Researcher: The site is a helical surface on a bacterial protein, the T6SS transcription factor RovC-like DNA binding domain-containing protein. Leucines and a tyrosine lie among charged side chains, so a nanobody must cover greasy patches while accommodating the charges beside them.

Target: MSRSGFKDSPPLTERVNAYDEAHLATYLRLLDAAEEGADWREVVKIVFGLDADADPLRAKHMHDSHLARARWMTEHGYRHLLQPRMQ

Starting nanobody: QVQLQESGGGLVQPGGSLRLSCAASGFTSGIRAMYWVRQAPGEGREWVSVIFVRSGLTYYADSVKGRFTIARDNVKNTLYLLMDSLKSDDTAVYYCAALKMEGSGETLSIHWGQGTQVTVSS

This is the structural model for those sequences.
Amino acid sequence: MSRSGFKDSPPLTERVNAYDEAHLATYLRLLDAAEEGADWREVVKIVFGLDADADPLRAKHMHDSHLARARWMTEHGYRHLLQPRMQ
Amino acid sequence: QVQLQESGGGLVQPGGSLRLSCAASGFTSGIRAMYWVRQAPGEGREWVSVIFVRSGLTYYADSVKGRFTIARDNVKNTLYLLMDSLKSDDTAVYYCAALKMEGSGETLSIHWGQGTQVTVSS
Repeated sequence: MSRSGFKDSPPLTERVNAYDEAHLATYLRLLDAAEEGADWREVVKIVFGLDADADPLRAKHMHDSHLARARWMTEHGYRHLLQPRMQ
Repeated sequence: QVQLQESGGGLVQPGGSLRLSCAASGFTSGIRAMYWVRQAPGEGREWVSVIFVRSGLTYYADSVKGRFTIARDNVKNTLYLLMDSLKSDDTAVYYCAALKMEGSGETLSIHWGQGTQVTVSS
């Protein structure tokens, strides 16, 4: 992993995994940007520190795969954080 | 600090309806999602519903779909749970929770209310 700790794509598992837990805020930032209609090139620069012009295929893949996981997090994953007893 | 206070619980007959409220006060900026979670006697907590603040997207546990509606009043910072067609299985303490992004967006925190009792009994 890089200093930012990002993989090119998140591991796809049926439950929240350790990578997801390390990037919970990142997923929310991606969802916020998508709701605002932000340009994915700007999003990858801000969120992942990538220059989309330097390697556009990798940057696009990284953006789209993490956004897809983030959408899965809204439907399924974030609720898993509430399943252990919490005060 | 965010403070969450639930209200609106009570005793209701099967088939009845209730509306729960959760008032959020304090530093509420950064709240990204709000939840209803319930806990029946002797059981663990069960997620009920979520609303995502910016998108307005809502999701429900299968056990409550079609009967419960989550809603949020952004002006009042109040979360609601409209519960219809109540069953004895819905008897529980209902908790409000908020998922908040702190500071510059690096840290998440979860804030919990104190709970309100819902009892469905004939």

Modeller: Every structure and outcome here comes from computation, with each verdict resting on a predicted interface rather than an experiment. Numbering runs sequentially along each chain, not by an antibody scheme. Each round is compared with the parent, the best design so far.

Researcher: In the binder's CDR3, M101 lies against target A25, L28 and R29. What does M101→W do?

Modeller: It is predicted to be very harmful, and no reliable pose emerges. A rigid indole probably cannot fit where flexible methionine does.

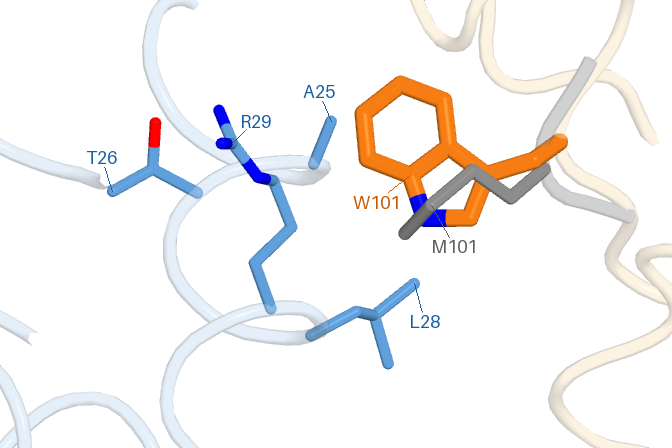
M101→W laid onto the parent's pose, with the old side chain gray, the new one orange, and target A25, T26, L28 and R29 blue. Here and below, any dashes link polar atoms that lie close in one sampled model; some don't hold up in repeat predictions, and the text doesn't count them.

Researcher: R54 in CDR2 rests on target D32 and forms salt bridges with it and E36. And R54→L?

Modeller: Strongly harmful, the prediction says. The binder's placement becomes uncertain, plausibly because leucine offers those carboxylates neither charge nor hydrogen bonds.

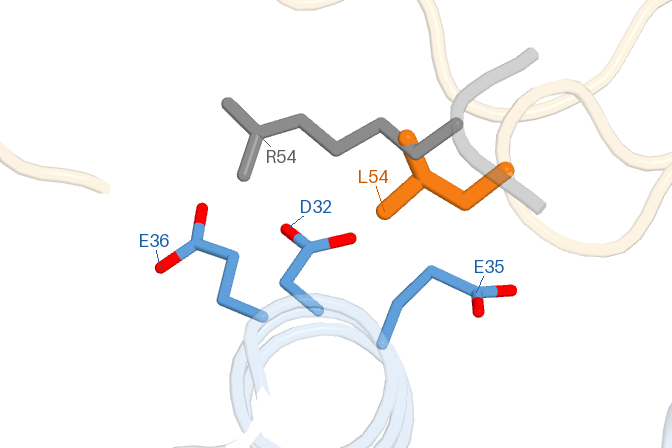
R54→L beside target D32, E35 and E36.

Researcher: What about R32→P with L108→V? R32 in CDR1 touches target L28 and pairs with D32, while L108 in CDR3 covers target L24, A25 and L28.

Modeller: The pair is predicted to be harmful, leaving no dependable pose. Proline removes a charge and constrains the backbone, and valine shortens a hydrophobic contact, but their effects cannot be separated.

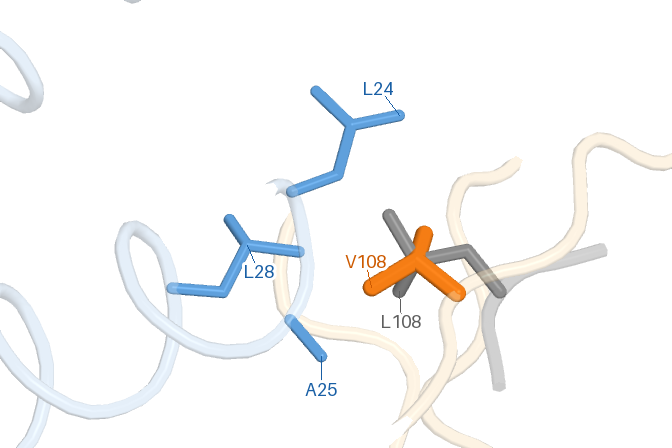
L108→V beside target L24, A25 and L28.

Researcher: Suppose L108→F comes alone, against those same three target residues.

Modeller: That is predicted to be very harmful. The complex cannot be placed confidently, and the ring may be too bulky for leucine's space.

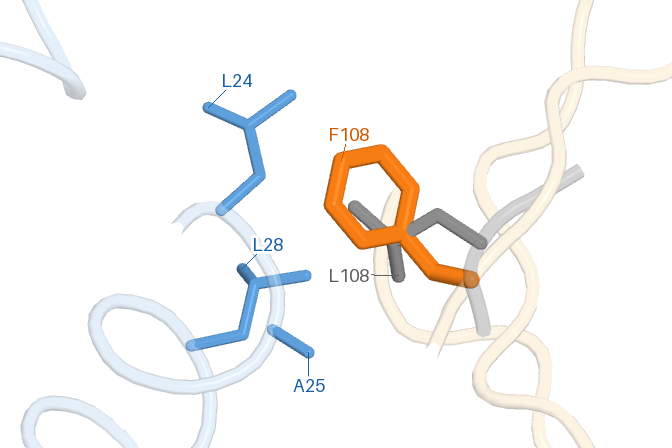
L108→F near target L24, A25 and L28.

Researcher: L99 in CDR3 leans on target Y78. How does L99→I fare?

Modeller: The mutation is predicted to be harmful, with an unsettled pose. Size is unchanged, so branching nearer the backbone probably spoils the fit.

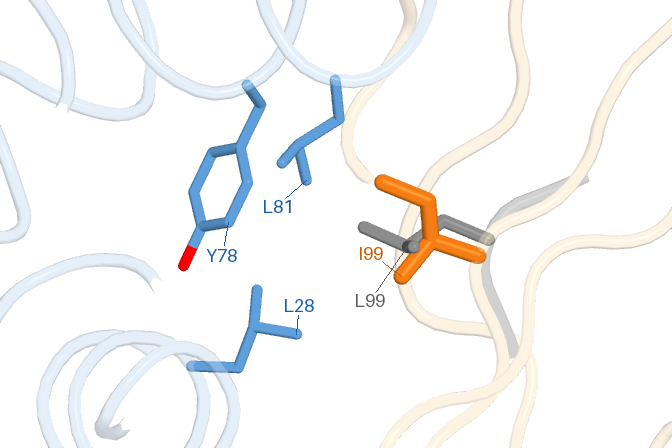
L99→I with target L28, Y78 and L81.

Researcher: Y35 in CDR1 contacts target L82, and G105 in CDR3 grazes target A25 and R29. What of Y35→M plus G105→F?

Modeller: Together they are predicted to be severely harmful, and no trustworthy arrangement remains. Losing a ring, crowding the loop, or both could be responsible.

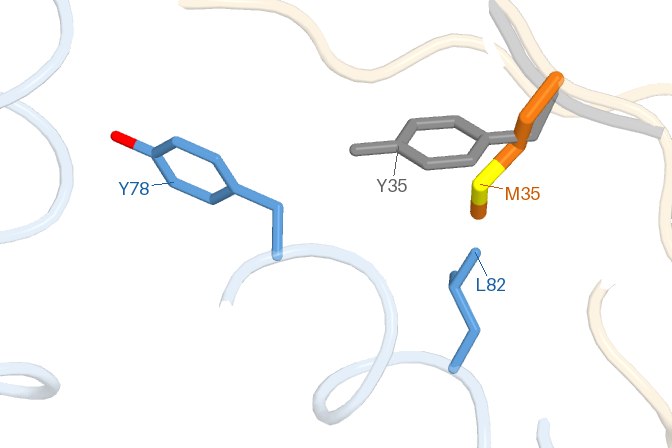
Y35→M laid onto the parent's pose, beside target Y78 and L82.

Researcher: Take R54→I with S55→L in CDR2. The arginine pairs with target D32 and E36, and the serine only brushes target E35.

Modeller: The prediction is again very harmful, without a clear pose. That fits the earlier cost of a hydrocarbon at binder position 54, though S55→L may contribute.

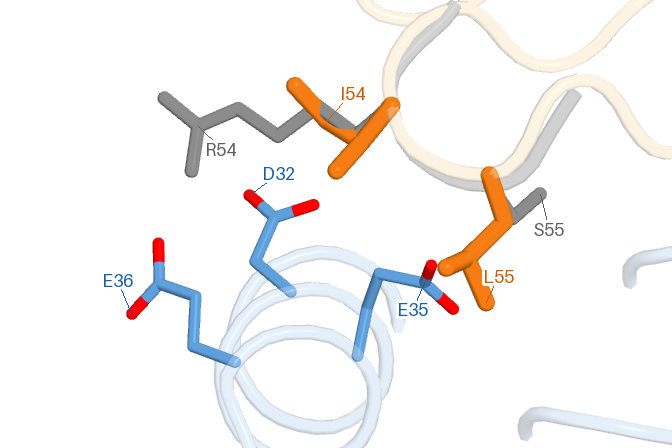
R54→I and S55→L laid onto the parent's pose, near target D32, E35 and E36.

Researcher: And S55→I with T107→D? Binder S55 skims target E35, while T107 in CDR3 has no lasting target contact.

Modeller: This pair is predicted to be helpful and enters the parent. Binder I55 packs against target L31 and E35, and binder L57 gains target T74, although binder R54 loses its packing on D32 and its bridge to E36. D107 makes no steady contact, so isoleucine's packing is the likelier cause, but neither mutation is isolated.

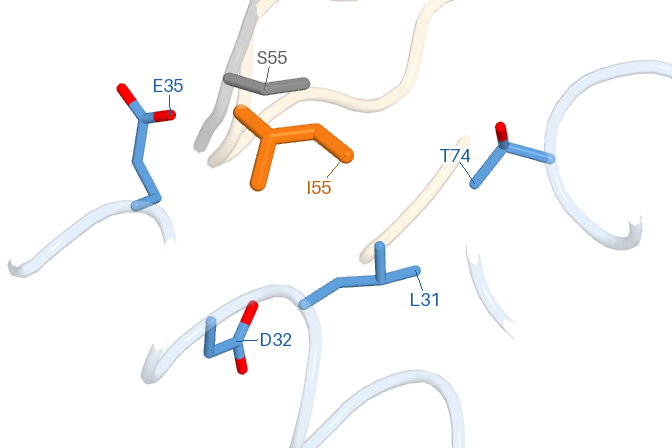
S55→I among target L31, D32, E35 and T74.

Researcher: What happens with I55→S and L57→A, changing the CDR2 residues that now meet target L31, E35 and T74?

Modeller: They are predicted to be highly harmful. The pose becomes unreliable, presumably because shrinking both side chains removes neighbouring hydrophobic contacts.

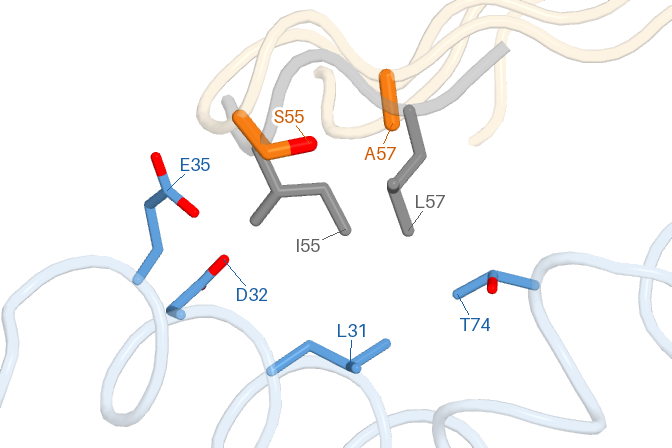
I55→S and L57→A with target L31, D32, E35 and T74.

Researcher: In this parent, binder Y35 touches target R79 and L82. What does Y35→F give?

Modeller: It is predicted to be helpful and is carried forward. F35 keeps both contacts and adds target Y78. Removing the hydroxyl may spare a poorly satisfied polar group from burial and let the ring settle closer.

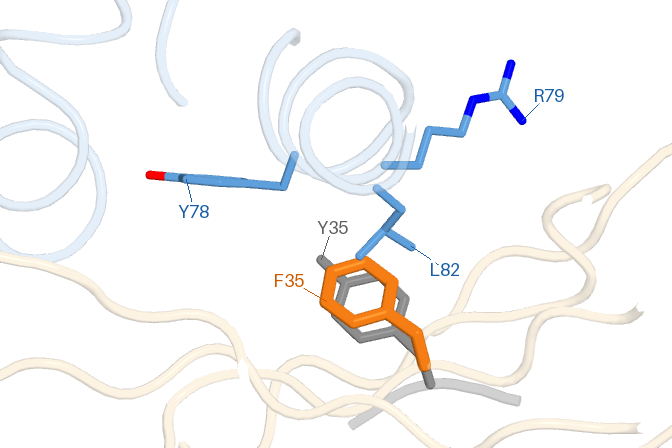
Y35→F beside target Y78, R79 and L82.

Researcher: How about I55→Y, where the binder's isoleucine sits on target L31 and E35?

Modeller: Very harmful, by prediction, with no convincing pose. A spot that accepts isoleucine may lack room for a long aromatic side chain.

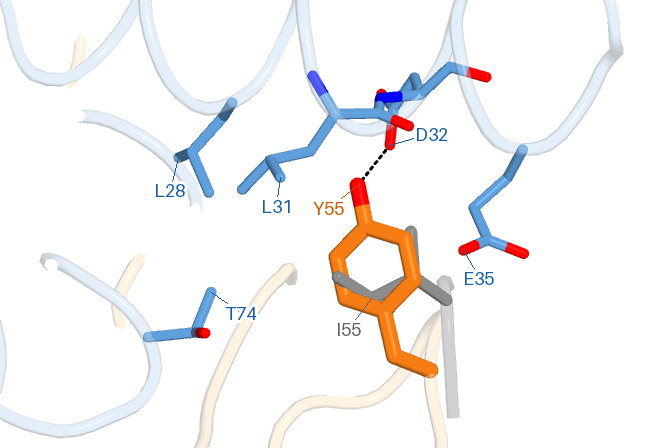
I55→Y among target L28, L31, D32, E35 and T74.

Researcher: Binder R54 now only grazes target D32 and E36. What about R54→N?

Modeller: It is predicted to be harmless, with about the same result, so the parent keeps arginine. N54 lightly touches target D32 and E35. With the arginine contacts already faint, a neutral polar residue apparently suffices.

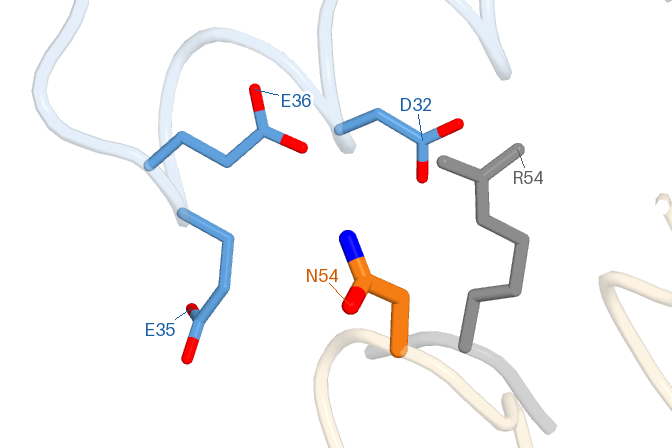
R54→N near target D32, E35 and E36.

Researcher: Consider V50→L with G105→A. V50 in CDR2 makes no consistent target contact, and binder G105 just reaches target A25.

Modeller: This round is predicted to be very harmful and yields no reliable placement. The contacts do not explain it. Leucine might disturb the binder's own packing, or the loop might need glycine's flexibility.

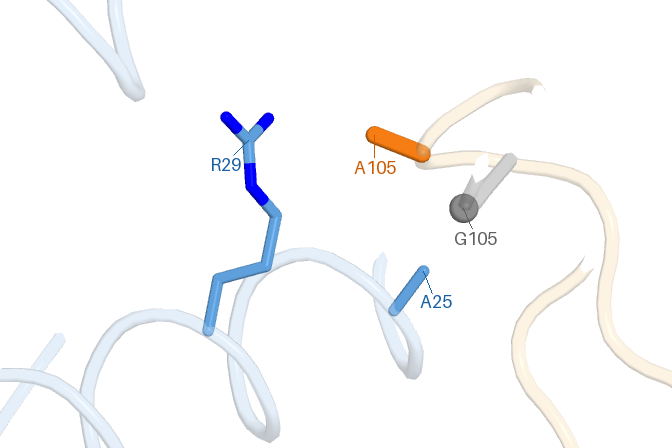
G105→A beside target A25 and R29.

Researcher: Binder L108 currently lies on target L24 and L28. And L108→Y?

Modeller: Strongly harmful is the prediction. Y108 keeps target L24, touches E21 and hydrogen-bonds to its backbone, but loses L28. Framework R45 also bonds to the backbone of target Q83. As with phenylalanine, the ring probably fits poorly, and the added hydrogen bonds do not compensate.

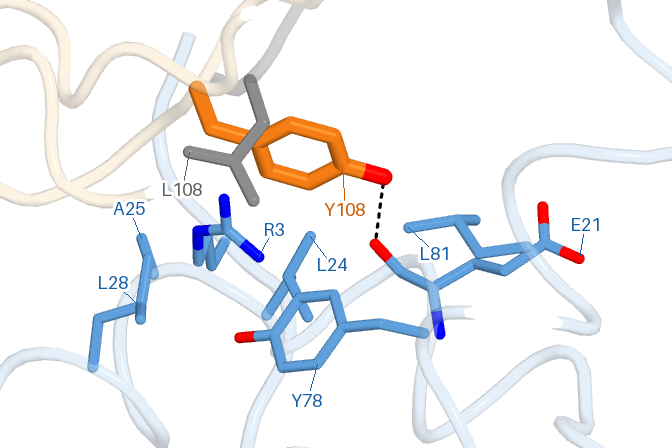
L108→Y with target residues including E21, L24, A25 and L28.

Researcher: S104 in CDR3 has no stable contact with the target. What does S104→P do?

Modeller: Proline is predicted to be helpful and joins the parent. The backbones of binder P104 and G105 now hydrogen-bond to target R29, and binder E106 bonds to the backbone of target A25 and T26. Proline likely holds the loop in a shape that presents these groups.

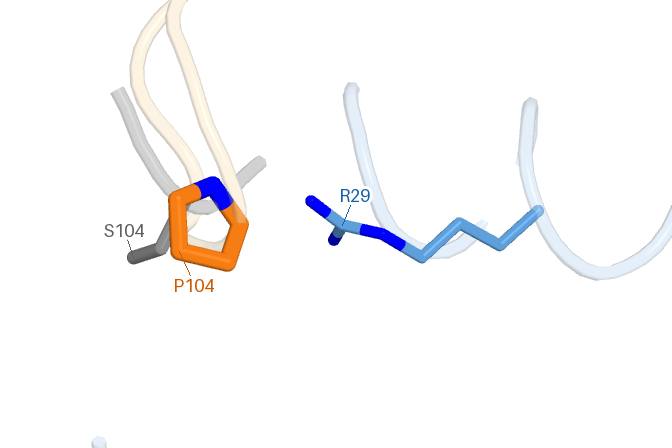
S104→P beside target R29.

Researcher: What about A33→I with L108→V? A33 in CDR1 lacks a steady target contact, and binder L108 still meets target L24 and L28.

Modeller: The combination is predicted to be helpful, and both are kept. I33 reaches target L28 and Y78, while V108 retains only L24. Binder R32 loses a hydrogen bond to the backbone of target L28, and binder I110 leaves target L82. Isoleucine may take over covering L28, which could explain why valine fares better here than with R32→P, but no variant separates the two.

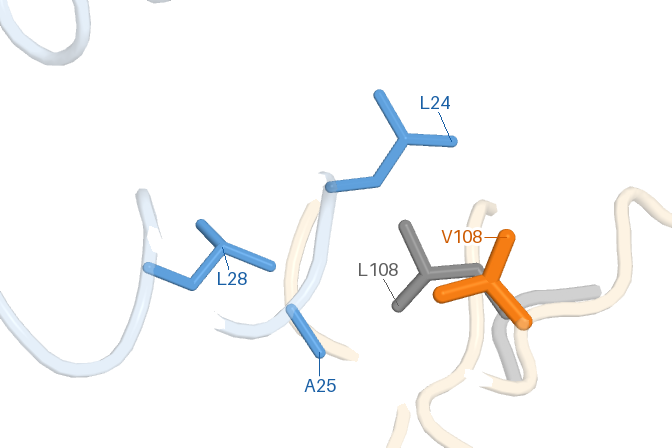
L108→V against target L24, A25 and L28.

Researcher: Which design comes out best overall?

Modeller: The one carrying A33→I, Y35→F, S55→I, S104→P, T107→D and L108→V. Its modelled interface is confident and ranks far above the starting one.

Final nanobody: QVQLQESGGGLVQPGGSLRLSCAASGFTSGIRIMFWVRQAPGEGREWVSVIFVRIGLTYYADSVKGRFTIARDNVKNTLYLLMDSLKSDDTAVYYCAALKMEGPGEDVSIHWGQGTQVTVSS

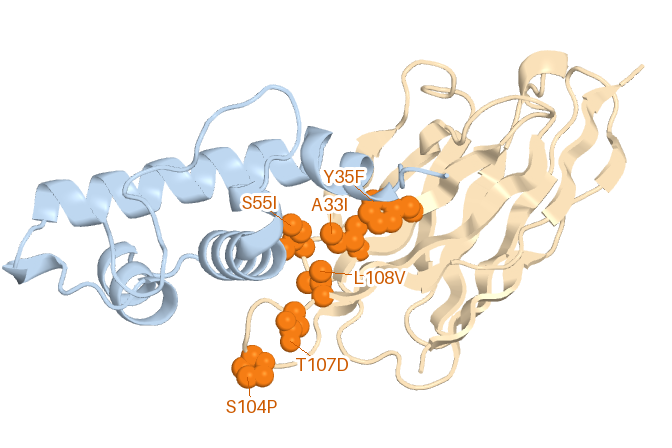
The whole final complex, with the target pale blue, the binder pale orange and side chains that differ from the start as orange spheres.

Researcher: So what does this target want from a binder?

Modeller: The predictions favor closely fitted hydrophobic side chains. Binder I33, F35, F52 and L99 surround target Y78, with F35 and W112 covering target L82 and binder W47 on target R79. Flexible M101 lies over target A25, L28 and R29, while binder I55 meets target L31, and binder L57 and Y59 meet target T74.

Around that core, they favor polar partners for target D32, namely binder R32 and arginine at position 54, where asparagine also serves in a later parent. They also favor a P104, G105 and E106 loop that hydrogen-bonds to the target helix.

They disfavor the aromatic replacements tried at binder positions 55, 101 and 108, a hydrocarbon at 54, isoleucine at 99, and trimming 55 and 57 together. Keeping G105 looks prudent, although it changes only alongside other mutations.